The target was a cupin domain-containing protein from Actinomycetes.

Target sequence: MAEFFDDAPEATGPREAPETTVPPAPPAPAPAAAPAEPPPHFTLTRAETAATEYVSGQQTYRMLSARGPGLVLEPMLVHIAPGGKREDAYGHAGEEFAFVLEGELLYEVDGVEHRLYPGDSLHLRSSTPHSMYNDTDRVTTVVSVVTPRLF

Starting binder sequence: DEFEEEFMFLLIFLRRHGKYRKYRKEIREIKRLIRERREQGDEDEEEIAEKIKSAMEFLKEEVKND

Folding the sequences together gives this model.
């Protein structure tokens, strides 16, 4: 059931910063930790340093960006293996956006199936029952962005 | 942080299978503990982390037996 249960997912990469605390400046001994400089408003994730993959049924997930305070998007790369049991469609809070990079995706939304080809995208309010399936014989690769963060 | 990623994917699993509501009490407790850990200084961080680990193992076992 919980195929995503791995011993200790890989460690997170280095924090952005902070740091600590003193206004930067010319080299003088800083007194107390000045407020850390705020972390940058963006993060960059390189493909060769991508996070741990998590397997759940026919789907394998990888985060495409670091999680951080105040961020609301959860962008993921999803590989969907061919076949397997079709999952029941459920709804939940939020929005989802999916963009097909490779392969074909059969996306059920509110009981209606939509076939997506590479370059196609689908955006839905997640409260509408939905599920993804790969009825082909090759892996389908999707960029999935979901909101809100679950916690 | 490693707890948070694991928890996120557990919640994605529960949500995808329509089981989030069934386990909302356990989910709420783990969220509370994670929030508490974020707010604590170093002195209690290990104790709270152990509570999170235990709560997550309990939830994973309940889901496994479901």
């Amino acid at each position: 059931m919980a195929e995503f249960f791995d011993d200790a997912p890989e460690a997170t990469g280095p924090r952005e910063a902070p740091e600590t605390t003193v206004p930067p400046a010319p080299p003088a001994p800083a007194p107390a930790a000045a407020p850390a400089e705020p972390p940058p408003h963006f993060t960059l994730t390189r493909a060769e340093t991508a996070a741990t993959e998590y397997v759940s049924g026919q789907q394998t997930y990888r985060m495409l960006s670091a999680r951080g305070p105040g961020l609301v998007l959860e962008p993921m790369l999803v590989h969907i293996a061919p076949g397997g049991k079709r999952e029941d469609a459920y709804g939940h809070a939020g929005e989802e956006f999916a963009f097909v990079l490779e392969g074909e995706l059969l996306y059920e939304v509110d009981g209606v199936e939509h076939r997506l080809y590479p370059g196609d995208s689908l955006h839905l309010r997640s409260s509408t029952p939905h599920s993804m399936y790969n009825d082909t014989d090759r892996v389908t690769t999707v960029v999935s962005v979901v909101t809100p963060r679950l916690f | 942080d490693e707890f948070e990623e694991e928890f996120m994917f557990l919640l994605i699993f529960l949500r995808r299978h329509g089981k989030y509501r069934k386990y909302r009490k356990e989910i709420r407790e783990i969220k509370r503990l994670i929030r508490e850990r974020r707010e604590q200084g170093d002195e209690d961080e290990e104790e709270i982390a152990e509570k999170i680990k235990s709560a997550m193992e309990f939830l994973k076992e309940e889901v496994k037996n479901d």

Every structure and outcome here reflects a computed view of the interface, and none was measured in a laboratory.

The first mutant, with leucine in place of the binder's Phe9, was likely a better binder than the starting design. In helix 1, phenylalanine had rested against the target's Tyr54, Tyr61 and Met63. Leucine kept only Tyr54, but the binder shifted and its Glu5 gained a hydrogen bond to the target's Thr52. The smaller hydrophobic side chain may have let the helix settle more comfortably. This mutant became the parent sequence, the base for further edits.

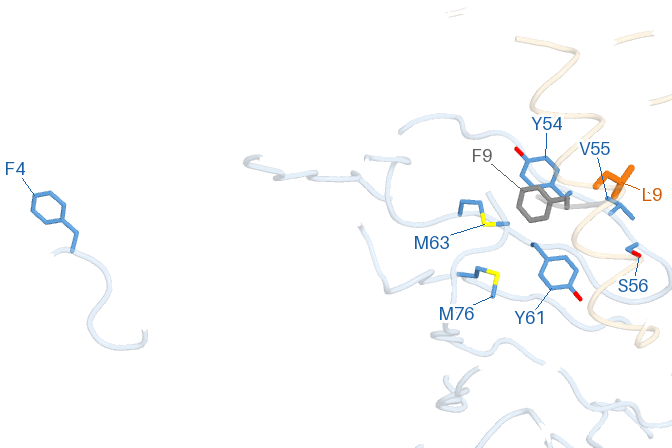
Leucine (orange) in place of the binder's Phe9 (gray), with target residues including Tyr54, Tyr61 and Met63 in blue. In every panel, a dashed line is a polar contact in that particular model; a bond that most other predictions lack is treated as absent in the text.

Tryptophan in place of Glu5, arginine in place of His17 and isoleucine in place of Lys31 likely made the binder far looser than the parent sequence. No reliable binding arrangement emerged. In helix 1, Glu5 had hydrogen-bonded to the target's Thr52, while His17 only grazed the target. Lys31, in helix 2, had bonded to the backbone of the target's Leu150. Losing these bonds may have mattered, but the edits' effects could not be separated.

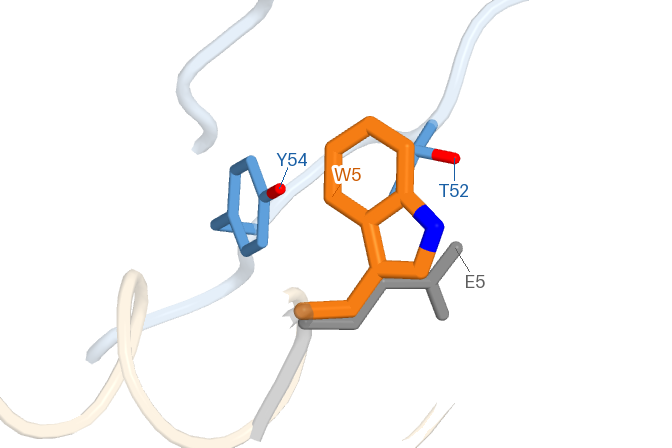
Tryptophan in place of Glu5, laid onto the parent pose beside the target's Thr52 and Tyr54.

With glutamine in place of Glu4, methionine in place of Arg16 and leucine in place of Ile34, the binder was predicted to underperform the parent sequence badly. Its position became uncertain. Glu4 and Arg16, in helix 1, had formed salt bridges with the target's Arg67 and Glu87 respectively, and Ile34 in helix 2 had touched the target's Phe151. Uncharged replacements cannot form salt bridges, and methionine also lacks arginine's hydrogen-bond donors, which plausibly contributed.

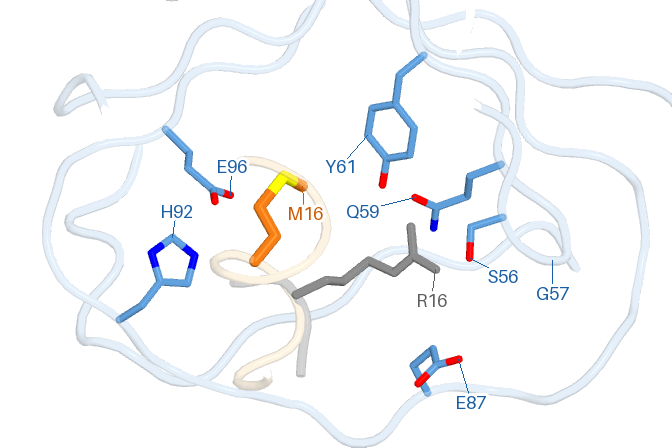
Methionine in place of Arg16, with the target's Ser56, Gln59, Tyr61 and Glu87.

For the mutant with tryptophan in place of Glu4, serine in place of Met8 and tyrosine in place of Lys31, predicted binding strength shrank sharply. The complex could not be modelled with confidence. Met8, in helix 1, had lain against the target's Tyr54, Met63 and Leu150. Giving up that hydrophobic contact along with the charged side chains at binder positions 4 and 31 may have removed too much support at once.

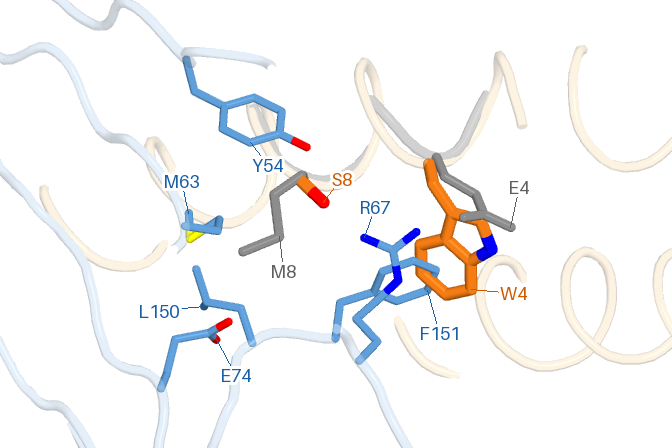
Serine in place of Met8 and tryptophan in place of Glu4, overlaid on the parent pose near the target's Met63, Arg67 and Phe151.

Tyrosine in place of Met8, phenylalanine in place of Ile12 and tryptophan in place of Ile34 likely gave a much poorer binder than the parent sequence. All the rings found partners on the target: Tyr8 reached residues including Arg67 and Glu74, Phe12 in helix 1 met Tyr61, Met76 and Val146, and Trp34 stayed on Phe151. However, the binder's Arg16 lost its hydrogen bond to the target's Tyr61. The added bulk may have disturbed the helix's fit despite the new contacts.

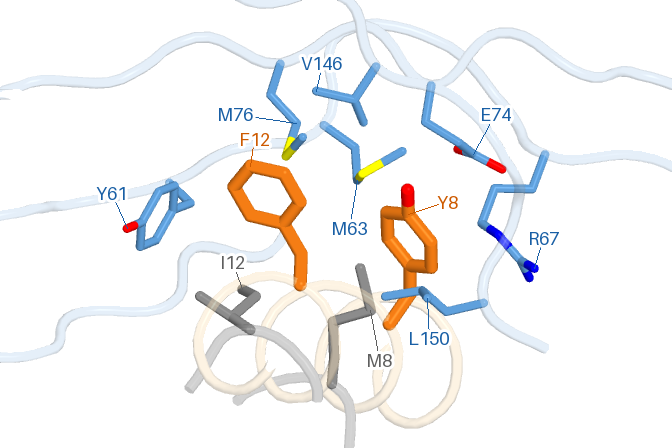
Tyrosine in place of Met8 and phenylalanine in place of Ile12, with the target's Tyr61, Met63, Glu74 and Met76.

Proline in place of Glu2, alanine in place of Met8 and arginine in place of Glu47 likely made the binder tighter than the parent sequence. Pro2, at the start of helix 1, just brushed the target's Thr52, and position 47 in helix 3 had no lasting contact. Ala8 sat against the target's Arg67 and Phe151, while the binder's Ile12 newly reached the target's Glu74. A small residue at position 8 perhaps allowed a closer approach, though it was not tested alone. All three edits were carried forward.

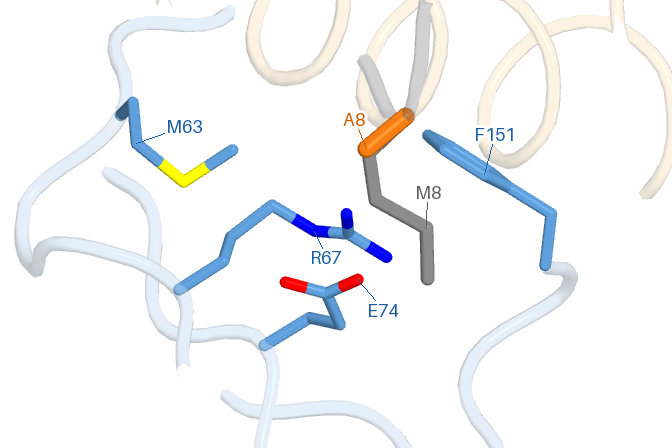
Alanine in place of Met8, with the old binder laid onto the new pose near the target's Arg67 and Phe151.

With isoleucine in place of Val63, the binder was predicted to perform like the parent sequence. Either side chain at this helix 3 position only skimmed the target's Tyr54 and Ser56, so an extra carbon apparently added little. The edit was not kept.

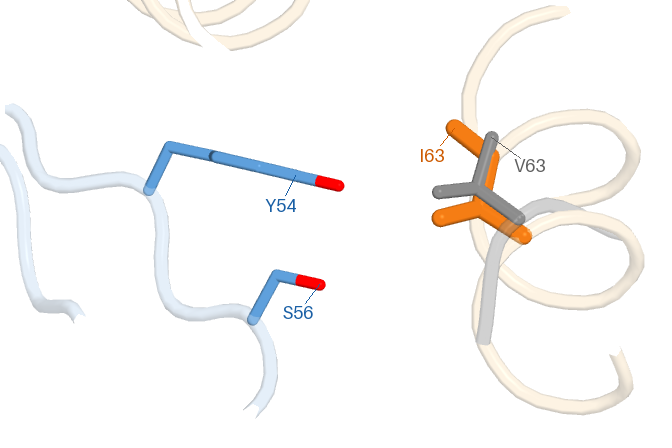
Isoleucine in place of Val63, with the target's Tyr54 and Ser56.

For the mutant with threonine in place of Ile12, leucine in place of Arg15 and alanine in place of Glu39, computed binding strength fell steeply. Ile12 had nestled among the target's Tyr61, Glu74, Met76 and Val146, and Arg15, also in helix 1, had hydrogen-bonded to the target's His92 and Ala93 backbone. Now the binder docked differently, with Thr12 at the target's Leu101 and Glu102 and Leu15 at its Phe99 and Gly119. Position 39 in helix 2 stayed out of contact. Small, polar threonine probably suited the original, largely hydrophobic patch poorly.

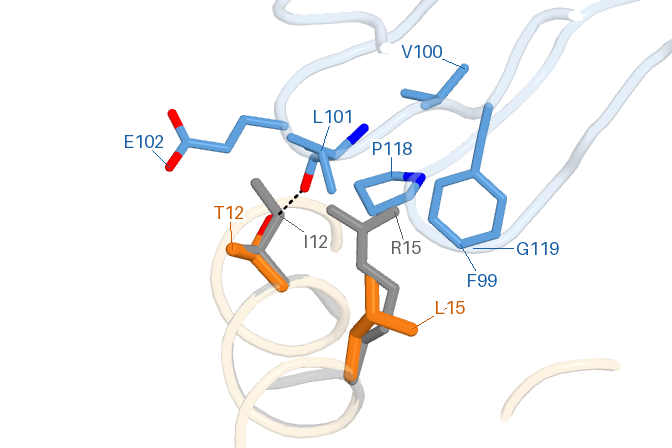
Leucine in place of Arg15 and threonine in place of Ile12, with the old binder laid onto the new pose by the target's Phe99, Leu101 and Glu102.

Isoleucine in place of both Ala8 and Arg15, with alanine in place of Ser54, likely produced a poorer binder than the parent sequence. Ile8 added contact with the target's Met63, while Ile15 stayed against the target's His92 and Leu150 without arginine's hydrogen bonds. Binder position 54, in helix 3, remained off the interface. Contacts faded elsewhere, including the bond from the binder's Lys31 to the target backbone, suggesting that the branched replacements nudged the binder out of its best fit.

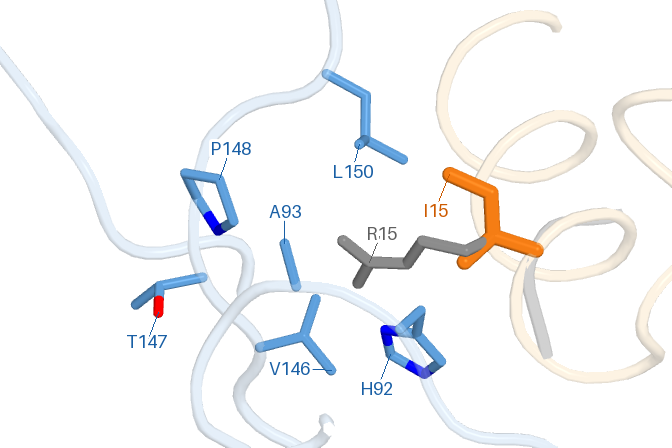
Isoleucine in place of Arg15, with the target's His92, Ala93 and Leu150.

Tyrosine in place of Phe13 likely left the binder neither tighter nor looser than the parent sequence. This helix 1 ring still lay against the target's Tyr54, Ser56 and Tyr61 and gained a hydrogen bond to Ser56. That bond may only have repaid the cost of taking a hydroxyl out of water. Phenylalanine stayed.

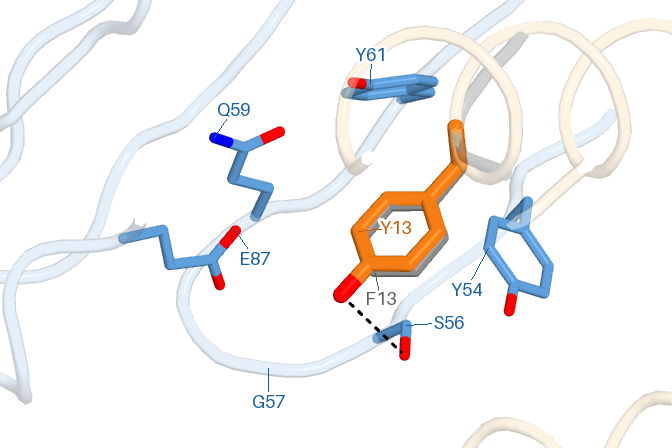
Tyrosine in place of Phe13, with the target's Tyr54, Ser56 and Tyr61.

Assessed with histidine in place of Arg38, the binder matched the parent sequence in the predictions. Neither residue at this helix 2 position held a persistent target contact in this comparison, and the edit was set aside.

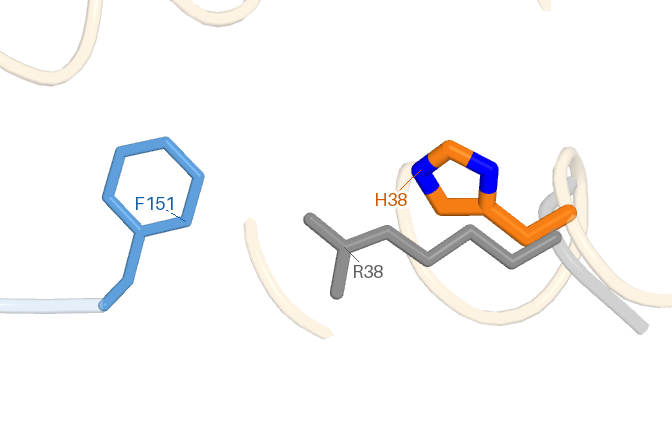
Histidine in place of Arg38, with the target's Phe151.

With serine in place of Phe7, valine in place of Leu9 and leucine in place of Ile34, expected binding strength dropped greatly. By now the parent's Leu9 was surrounded by the target's Thr52, Glu53, Tyr54, Tyr61, Arg62, Met63 and Met76. Valine reached only Tyr54, Tyr61 and Met63, and the binder's Ile12 lost the target's Tyr61. Ser7 and Leu34 both touched the target's Phe151, but serine offers much less surface than a ring. Thinner hydrophobic packing along helix 1 was a plausible cause.

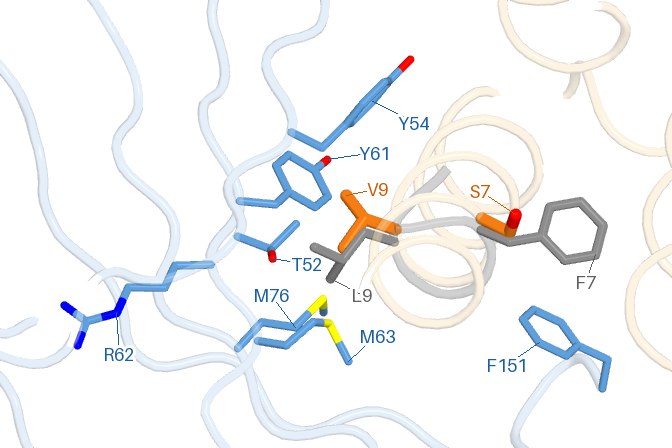
Valine in place of Leu9 and serine in place of Phe7, with the target's Tyr54, Tyr61, Met63 and Phe151.

Isoleucine in place of Leu10, leucine in place of Arg15 and arginine in place of Glu39 gave a binder likely on par with the parent sequence. Ile10 in helix 1 preserved contact with the target's Tyr54, and Arg39 found no steady partner. Leu15 gave up arginine's hydrogen bonds but still leaned on the target's His92 and Leu150, suggesting that packing could suffice there. None of these edits was retained.

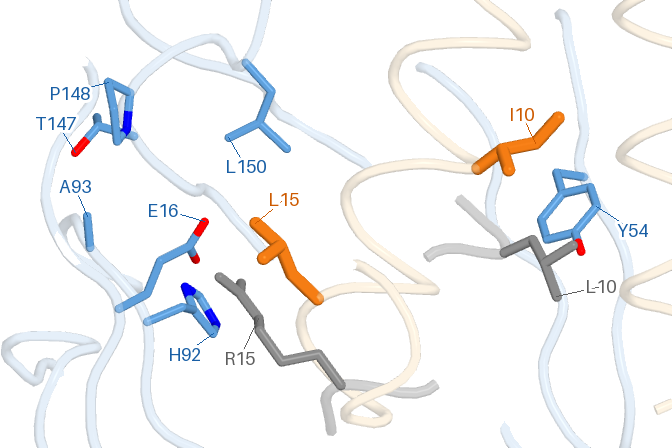
Leucine in place of Arg15 and isoleucine in place of Leu10, with the target's Tyr54, His92 and Leu150.

For the mutant with arginine in place of Leu9, modelled binding strength shrank drastically. The binder took a different pose, in which Arg9 had left leucine's pocket and merely grazed the target's Ser56. A site lined with tyrosines and methionines probably could not accommodate a long, charged side chain.

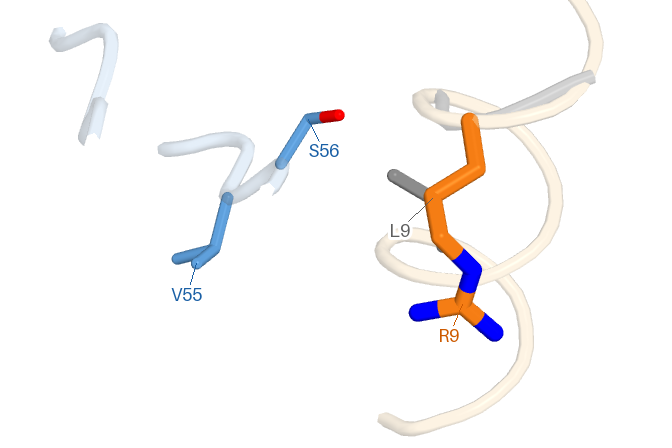
Arginine in place of Leu9, with the old binder laid onto the new pose near the target's Val55 and Ser56.

Leucine in place of Phe3, with valine in place of both Leu10 and Ile34, likely yielded a better binder than the parent sequence. Position 3 in helix 1 stayed off the target, Val10 kept the target's Tyr54, and Val34 settled against the target's Phe151, which isoleucine had lately only brushed. The binder's Arg38 also came near the target's Arg149, a potentially repulsive pairing. These contacts did not clearly explain the gain. All three edits joined the parent sequence.

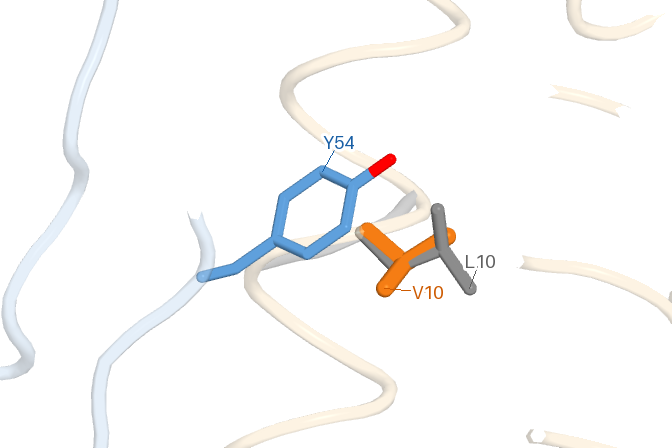
Valine in place of Leu10, with the target's Tyr54.

Leucine in place of Lys31 likely made the binder much looser than the parent sequence. No dependable pose remained. Lysine had lain along the target's Phe151 while donating a hydrogen bond to its Leu150 backbone. Leucine's side chain has neither a donor nor a charge, so this lone edit pointed to lysine's amino group as an anchor, consistent with the earlier mutants bearing isoleucine or tyrosine here.

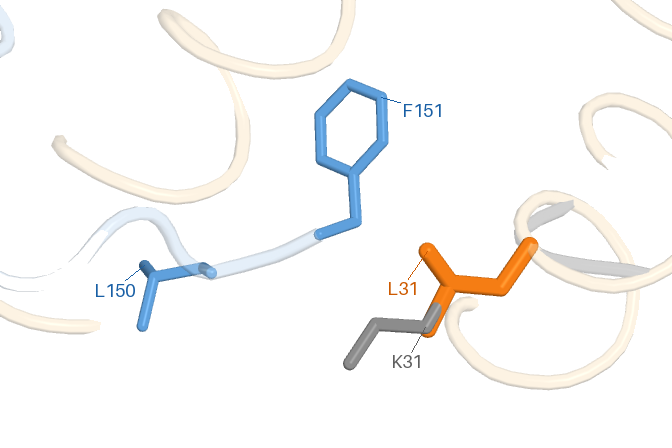
Leucine in place of Lys31, laid onto the parent pose beside the target's Leu150 and Phe151.

With leucine in place of Arg15, glutamate in place of Lys51 and isoleucine in place of Val63, the binder was expected to perform like the parent sequence. Leu15 again touched the target's His92 and Leu150 without hydrogen bonds, while the binder's Arg16 no longer rested on the target's Tyr61. In helix 3, Glu51 had no stable contact and Ile63 remained marginal. The edits were not adopted.

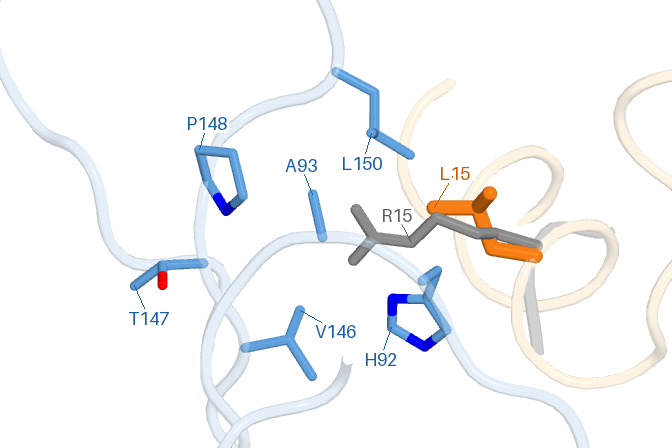
Leucine in place of Arg15, with the target's His92, Ala93 and Leu150.

The best design overall carried Pro2, Leu3, Ala8, Leu9, Val10, Val34 and Arg47. It was predicted to bind far better than the starting design, with a confidently modelled interface.

Final binder sequence: DPLEEEFALVLIFLRRHGKYRKYRKEIREIKRLVRERREQGDEDEERIAEKIKSAMEFLKEEVKND

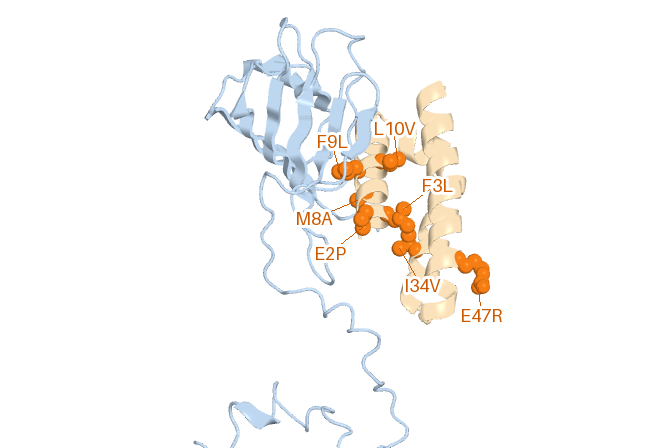
The final complex, with the target pale blue, the binder pale orange and side chains that differ from the start as orange spheres.

The predictions favored a binder whose first helix presented well-fitted hydrophobic side chains: leucine at position 9 among the target's Tyr54, Tyr61, Met63 and Met76, isoleucine at 12 against its Met76 and Val146, and phenylalanine or tyrosine at 13. The best design paired these with a small alanine at 8 and met the target's Phe151 with Phe7 and Val34. Among the binder's polar residues, Lys31 had the clearest support. Glu4 and Arg16, which ended in salt bridges with the target's Arg67 and Glu96, also seemed worth preserving, although neither was edited alone.

Binder position 10 accepted several aliphatic residues, and position 15 appeared to take leucine as readily as arginine. The predictions disfavored arginine at 9 and the loss of lysine at 31. With less certainty, because the edits came in groups, they also argued against bulky rings at 8 and 12, a polar residue at 12, and side chains smaller than Phe7 and Leu9.